Client: What surface does this minibinder cover on its target, a DUF6794 domain-containing protein from Mucilaginibacter?

Target: MSIKNITIILFLLTLASACSTAQNKVPANLNEVFAYLDNDWNAVHRLQFKTMPESEAVSSEHFSMGLWIRNNWIRGNRNPPLIKYFKSIGLYNPDDISSVILLSYHRKLNNKPLNIKAQVDEYTAYWKTTGDCNATAEKRAVEVYNKHKVGDTVIIRMPVYVEEDGSKNATIYECPNPDWTFDPKKDLEMHGTITEKYNINSVNNVFFKVRINQANLTNLQVIGEDMIIGKELHLQLEHLGIE

Starting binder: MNKKFKAYLQLLKKHGFNFDFDDDFDDDFGFFDDDGYFDFDGFRYSREEAHDPKFQAYYLFYLYGDYYYYKHFFLKR

This is the structural model for those sequences.
């Protein structure tokens, strides 16, 4: 459904001095956004952006102009006409919106068709696949959560990534790419005792606190913490293989 | 921690996001607002709440999901 954006408002400025008509200064559609960018960027910056390949150009701005767009126009409903336009074509996520703006501006600067529908379709397909994957994982997590009580044992399975230096890290089950299949030779299987059950912010966002009794691998981290027999871990069920 | 995931976290940190609660980062850019609160998932968290292991676990799981969006759209295009 939605990605929670971790947004710390960079106090980059409100460019706006109060002017007589705020609506004329705040872009209400894509062409007005282009006019805003034409005036906001200096010629050197615009030329650098224009001459990059499309993917590099958009990614180079994701945490600069893209972040500014998200925080100053999209989050908090700060530019309702612009938000309404993007919603009308199927975009709701601030990251998607800023990327479509930036890619469209890049195409405009290079005299290429914007292909808005094709851009939007890529994002809506991602969210459909991710939403279906997450809904399945959430449903399973809630079922496992409701089946167990404190004191029960559980089996936890996680993909393991091996760094170039040989260090091992157990990671989450990845949506929208749900093709991971547990490999007992490579992946982590932990057996543990549930010491606490809880949810955060939603009855469906379920967690176990688990004391690890045994594991098939050693010398690895689990979600940023050293895995140690007897240690308790806090585990979000929807991102794990758990039974 | 995955090396590419660590690189993503460093990129976020460079741009003012803080998510490394196991160090003394009270001075990190933009993590806590002027009143000492962190906004996440539609809720406000105090410094004490942000150091709660339950919050830190959820936040780290969220960051992995955020990384996979970034990986999909920005690292493989």
């Amino acid at each position: 459904m939605s990605i929670k954006n971790i947004t710390i408002i960079l106090f980059l400025l409100t460019l706006a001095s109060a002017c007589s008509t705020a609506q004329n200064k705040v872009p209400a559609n894509l062409n007005e956004v282009f006019a805003y960018l034409d005036n906001d960027w200096n010629a050197v910056h615009r030329l650098q952006f224009k001459t990059m390949p499309e993917s590099e150009a958009v990614s180079s701005e994701h945490f600069s102009m893209g972040l500014w767009i998200r925080n100053n126009w999209i989050r908090g409903n700060r530019n309702p006409p612009l938000i309404k336009y993007f919603k009308s074509i199927g975009l709701y996520n601030p990251d998607d919106i800023s990327s479509v703006i930036l890619l469209s501006y890049h195409r405009k600067l290079n005299n290429k068709p914007l292909n808005i529908k094709a851009q939007v379709d890529e994002y809506t397909a991602y969210w459909k696949t991710t939403g279906d994957c997450n809904a399945t994982a959430e449903k399973r997590a809630v079922e496992v959560y409701n089946k167990h009580k404190v004191g029960d044992t559980v089996i936890i399975r996680m993909p393991v990534y091996v760094e170039e230096d040989g260090s091992k890290n157990a990671t989450i089950y990845e949506c929208p790419n749900p093709d991971w299949t547990f490999d007992p030779k490579k992946d982590l299987e932990m057996h543990g005792t549930i010491t606490e059950k809880y949810n955060i912010n939603s009855v469906n966002n379920v967690f176990f606190k688990v004391r690890i009794n045994q594991a098939n691998l050693t010398n690895l981290q689990v979600i940023g913490e050293d895995m140690i027999i007897g240690k308790e871990l806090h585990l979000q069920l929807e991102h794990l293989g758990i039974e | 921690m995955n090396k590419k995931f660590k690189a993503y976290l460093q990129l976020l940190k460079k741009h003012g996001f803080n998510f490394d609660f196991d160090d003394d980062f009270d001075d990190d850019f933009g993590f806590f607002d002027d009143d000492g609160y962190f906004d996440f998932d539609g809720f406000r968290y105090s410094r004490e709440e942000a150091h709660d292991p339950k919050f830190q676990a959820y936040y780290l799981f969220y960051l992995y999901g955020d990384y996979y969006y970034y990986k999909h759209f920005f690292l493989k295009r």

Consultant: The binder's fourth helix runs from the target's strands around F207 and H234, past loop residue I172, to helices bearing Y126 and H62. Its first helix covers target F63. Every structure and outcome here is computed, not measured.

Client: If the binder carries F40→L and F74→Y, does it bind more strongly?

Consultant: No, predicted binding stays about the same. Strand position 40 has no steady contact either way. In the fourth helix, Y74 gives up target V58 but hydrogen-bonds to H62 and S99, perhaps an even trade. The start remains the incumbent, our best so far.

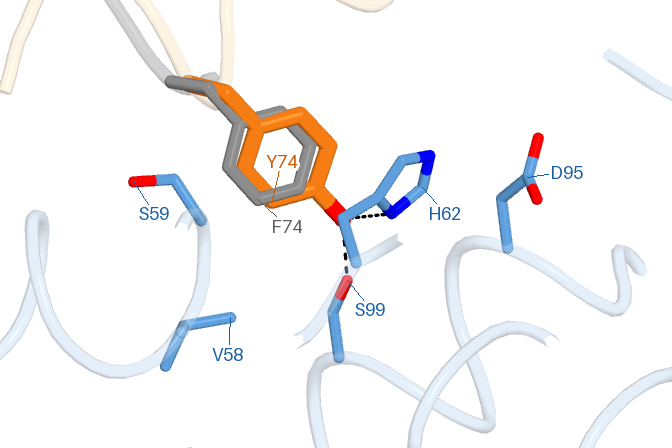
F74→Y near target H62 and S99, with the old side chain gray, the new orange and target residues blue. Only one of the repeated predictions is pictured each time, with dashes for its possible hydrogen bonds; only those that persist from model to model count as bonds in the text.

Client: Do Y58→L, Y69→I and F74→W affect binding at all?

Consultant: Yes, the prediction is far weaker, with no reliable placement. All alter the fourth helix, where Y58 lies against target I200 and F207, and Y69 meets Y126 and W127 while hydrogen-bonding to D96. Aliphatic replacements may fit poorly, but so might the bulkier tryptophan.

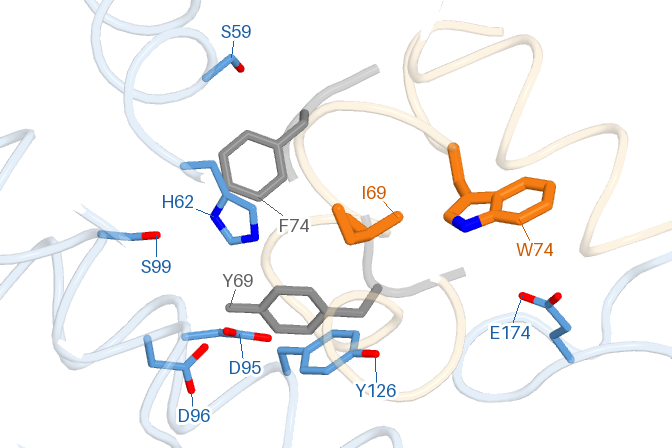
Y69→I and F74→W near target H62, D96 and Y126.

Client: Should the candidate with P53→A, F61→D and H72→K bind worse than the incumbent?

Consultant: Yes, far worse in the model, and its position is uncertain. In that same helix, P53 grazes target H234, H72 touches Y126, and F61 nestles among I172, I223 and L235. Burying a charge there could be costly, though the cause isn't isolated.

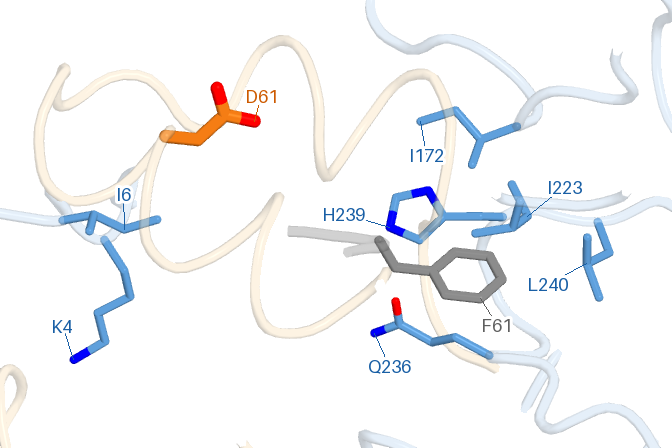
F61→D, overlaid on the earlier pose, near target I172, I223 and Q236.

Client: Would H15→T and Y45→I strengthen binding?

Consultant: No, it is predicted to stay level. The first helix loses H15's contact with target F63, the second strand loses Y45's hydrogen bond to target N201, and the binder shifts. A new bond from its Y68 to the target's I172 backbone may compensate.

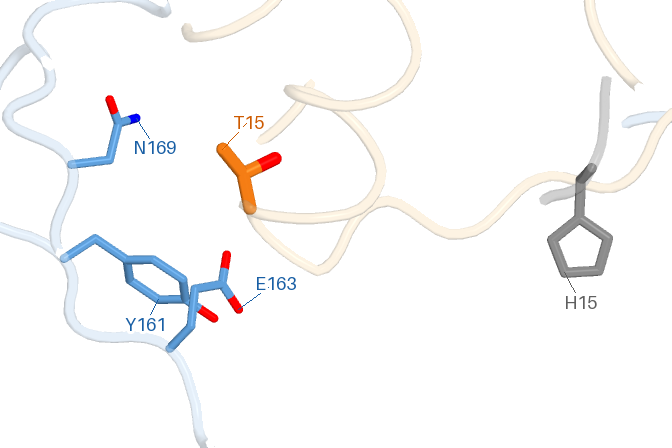
H15→T, with the old binder overlaid on the new pose and target Y161, E163 and N169 drawn.

Client: Do Y64→M and Y68→K make any difference?

Consultant: Not really, they're computed to be neutral. M64 keeps target I172 and I223 but loses T171, while K68 leaves I172 and E174 to bond with the C175 backbone. Neither helical position appears to require a ring.

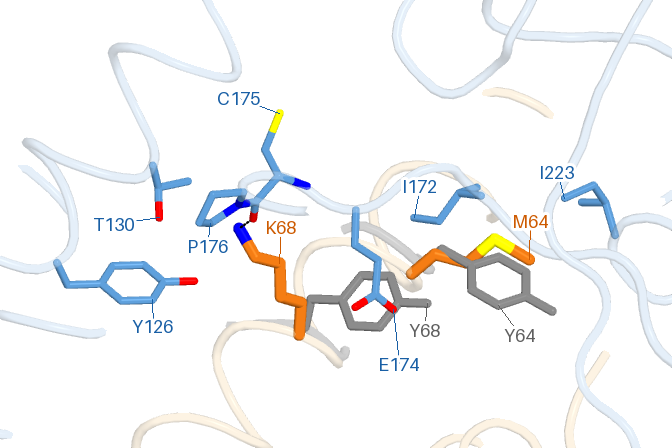
Y64→M and Y68→K near target I172, C175 and I223.

Client: Should F40→Y with L63→Q bind worse?

Consultant: Yes, much worse by prediction, with no dependable docking. Neither original residue steadily touches the target, so contacts don't explain it. Making the fourth helix's L63 polar might disturb the binder's fold.

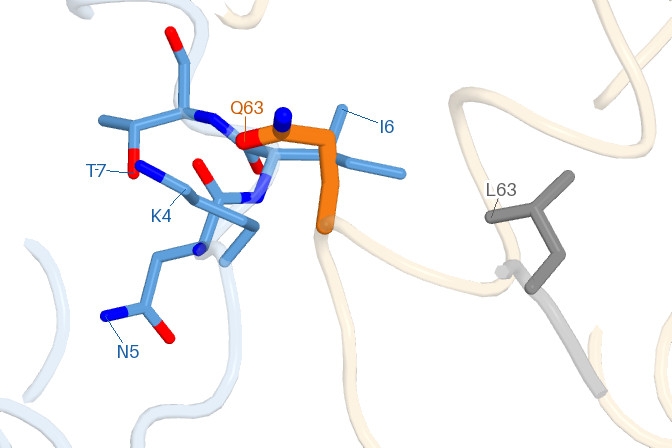
L63→Q, overlaid on the earlier pose, near target K4, N5 and I6.

Client: Does binding strengthen with G30→A, Y58→L and Y69→F?

Consultant: No, it is expected to weaken greatly, and the complex is poorly defined. G30, in the second helix, has no steady contact. F69 keeps a ring but lacks a hydroxyl to offer target D96, while L58 again removes the ring beside target F207. Either could matter.

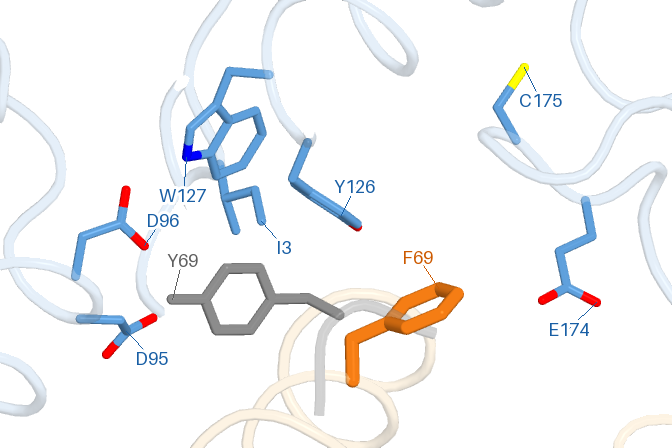
Y69→F, overlaid on the earlier pose, near target D96, Y126 and W127.

Client: Do F61→N and Y64→L change binding?

Consultant: Yes, they strengthen predicted binding, making this the incumbent. N61 exchanges broad packing for a hydrogen bond to target Q236, and L64 retains only I172. The binder shifts: its K54 reaches target H234, Y58 bonds to N205, and Y68 to the I172 backbone. Smaller side chains may together let the helix settle better.

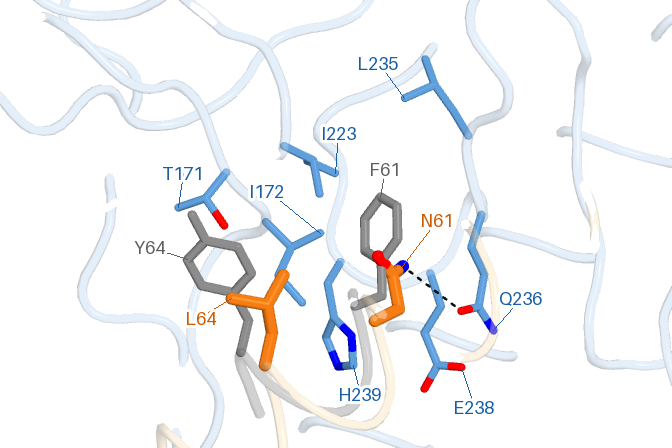
F61→N and Y64→L near target I172, I223 and Q236.

Client: Should adding D20→N, F55→H and G65→K make it bind worse?

Consultant: No, it should bind better in the model, and becomes the incumbent. Loop position 20 stays without steady contact. In the fourth helix, H55 rests on target I200, which phenylalanine only brushed, and K65 forms a salt bridge with target E238. As the binder shifts, its F40 and D41 reach target L67, and D41 pairs with R70. Charge complementarity plausibly helps, but the credit can't be divided.

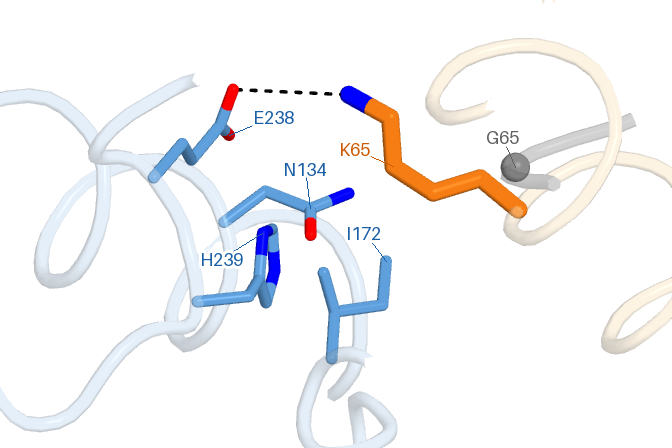
G65→K near target E238 and H239.

Client: Would Y45→I, D52→N and L60→K tighten binding?

Consultant: No, predicted binding weakens instead. Positions 45 and 52 have no steady contact before or after. In the fourth helix, K60 still touches target I223, but a charged residue probably suits that hydrocarbon less than leucine does. Binder Y58 also loses its packing against target N205.

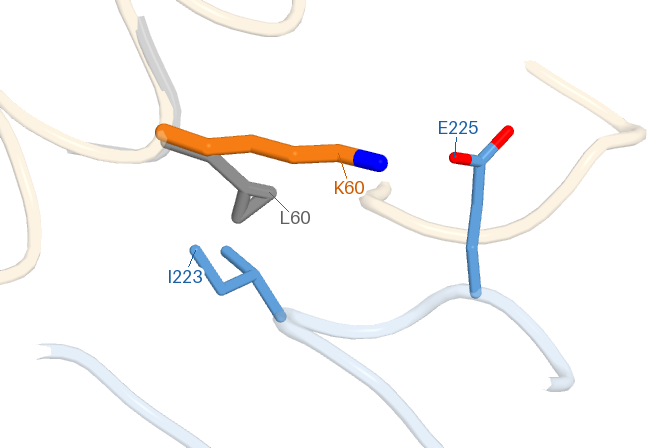
L60→K near target I223 and E225.

Client: Do F19→I, L60→K and Y67→F have an effect?

Consultant: Yes, the computed binding is far weaker. K60 keeps target I223 and adds a salt bridge to E225, but the binder moves, its M1 losing target Q221 and G224, and its F40 losing L67. Positions 19 and 67 make no steady contact, so any effect of theirs is probably indirect.

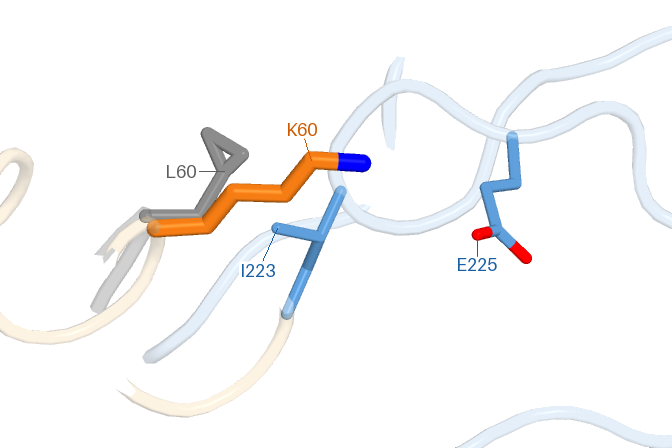
L60→K beside target I223 and E225.

Client: Should N2→S, K4→E and D26→S bind worse?

Consultant: No, the prediction is about the same. Position 2, near the binder's tip, only skims target E163 and N169 either way. Helical positions 4 and 26 have no steady partners, which may explain why changing their charges is tolerated.

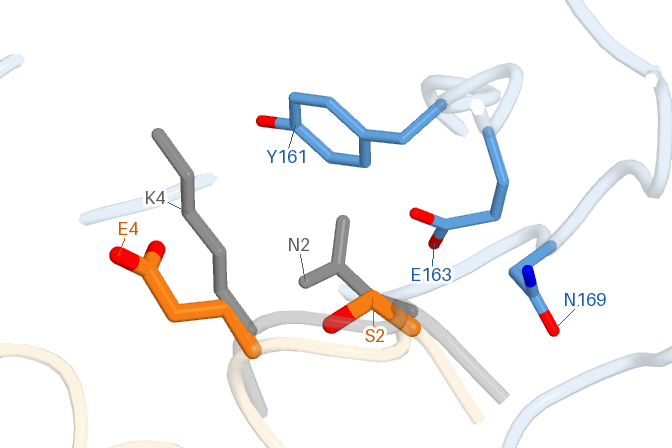
N2→S and K4→E near target Y161, E163 and N169.

Client: Is binding stronger with K3→H, D39→E and N61→Q?

Consultant: No, it is modelled as weaker. H3 preserves a backbone bond to target E163, and strand position 39 stays out of steady contact. The longer Q61 reaches target I172 and I223 and bonds to Q236, yet binder M1 and F40 lose contacts elsewhere. A richer local interface needn't improve the whole.

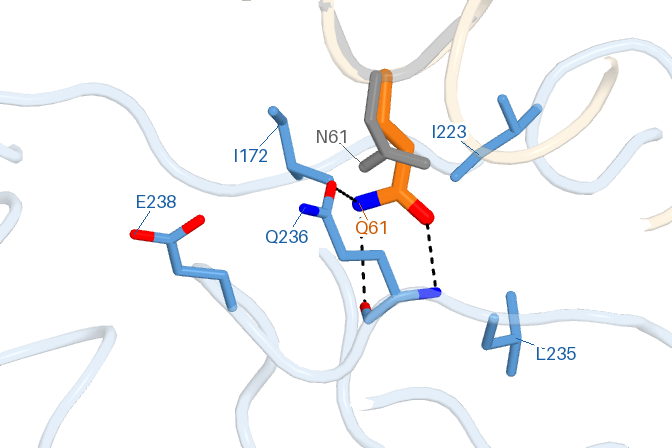
N61→Q near target I172, I223 and Q236.

Client: Do L60→V and F73→V alter binding?

Consultant: Yes, they weaken it greatly in the prediction. V60 still meets target I223, while V73 keeps Y123 and Y126 but loses E122. Binder F40 and D41 also leave target L67. Valine is shorter and less favorable in helices, so both substitutions could undermine the fourth helix.

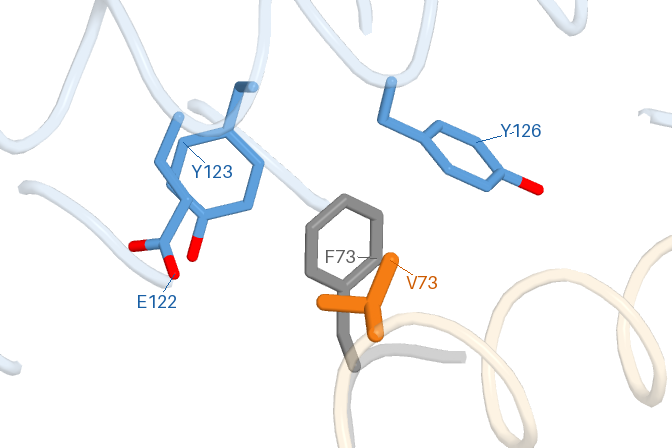
F73→V near target E122, Y123 and Y126.

Client: Should D33→Y, D41→N and Y58→F bind worse?

Consultant: Yes, predicted binding is far worse. Loop position 33 has no steady contact either way. Neutralizing loop residue D41 removes its salt bridges to target R70 and R75, along with its other contacts. F58 keeps target I200, N205 and F207 but loses N201. The lost charge pairing is a likely cause, though the missing hydroxyl may contribute.

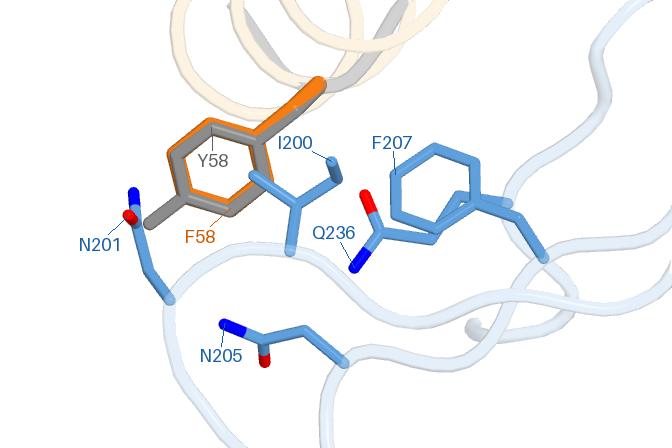
Y58→F near target I200, N201 and F207.

Client: Which design comes out best?

Consultant: The one carrying D20→N, F55→H, F61→N, Y64→L and G65→K. It is predicted to bind far better than the start, with a confidently modelled interface.

Final binder: MNKKFKAYLQLLKKHGFNFNFDDDFDDDFGFFDDDGYFDFDGFRYSREEAHDPKHQAYYLNYLLKDYYYYKHFFLKR

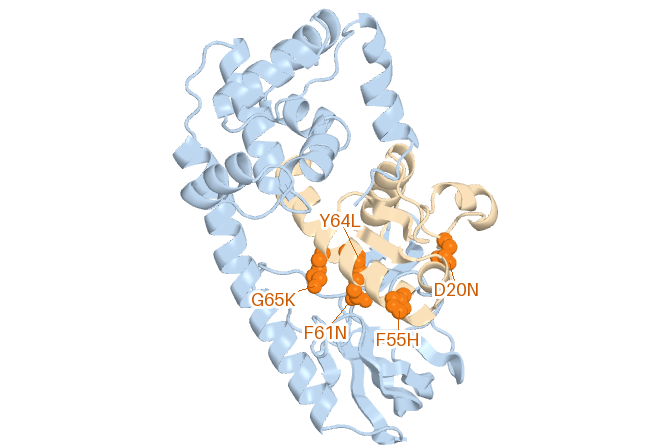
The final complex, with the target pale blue, the binder pale orange and side chains differing from the start as orange spheres.

Client: So what does this target want?

Consultant: The predictions favor a long fourth helix carrying aromatic side chains: Y58 against target I200 and F207, Y69 beside W127 and bonding to D96, and F73 against Y123 and Y126. Between them, they favor leucine at 60 on target I223, and the compact pair N61 and L64 at target Q236 and I172. Binder H55 rests on target I200, while the first helix covers F63.

They also favor complementary charges, with binder D41 facing target R70 and R75, and K65 facing E238. Binder positions 2, 4, 26 and 68 look more forgiving.

Avoid lysine or valine at 60, aspartate or glutamine at 61, glutamine at 63, neutralizing D41, and replacing Y58, Y69 or F73. Each accompanies weaker predicted binding, though always alongside other substitutions, so individual blame remains an inference.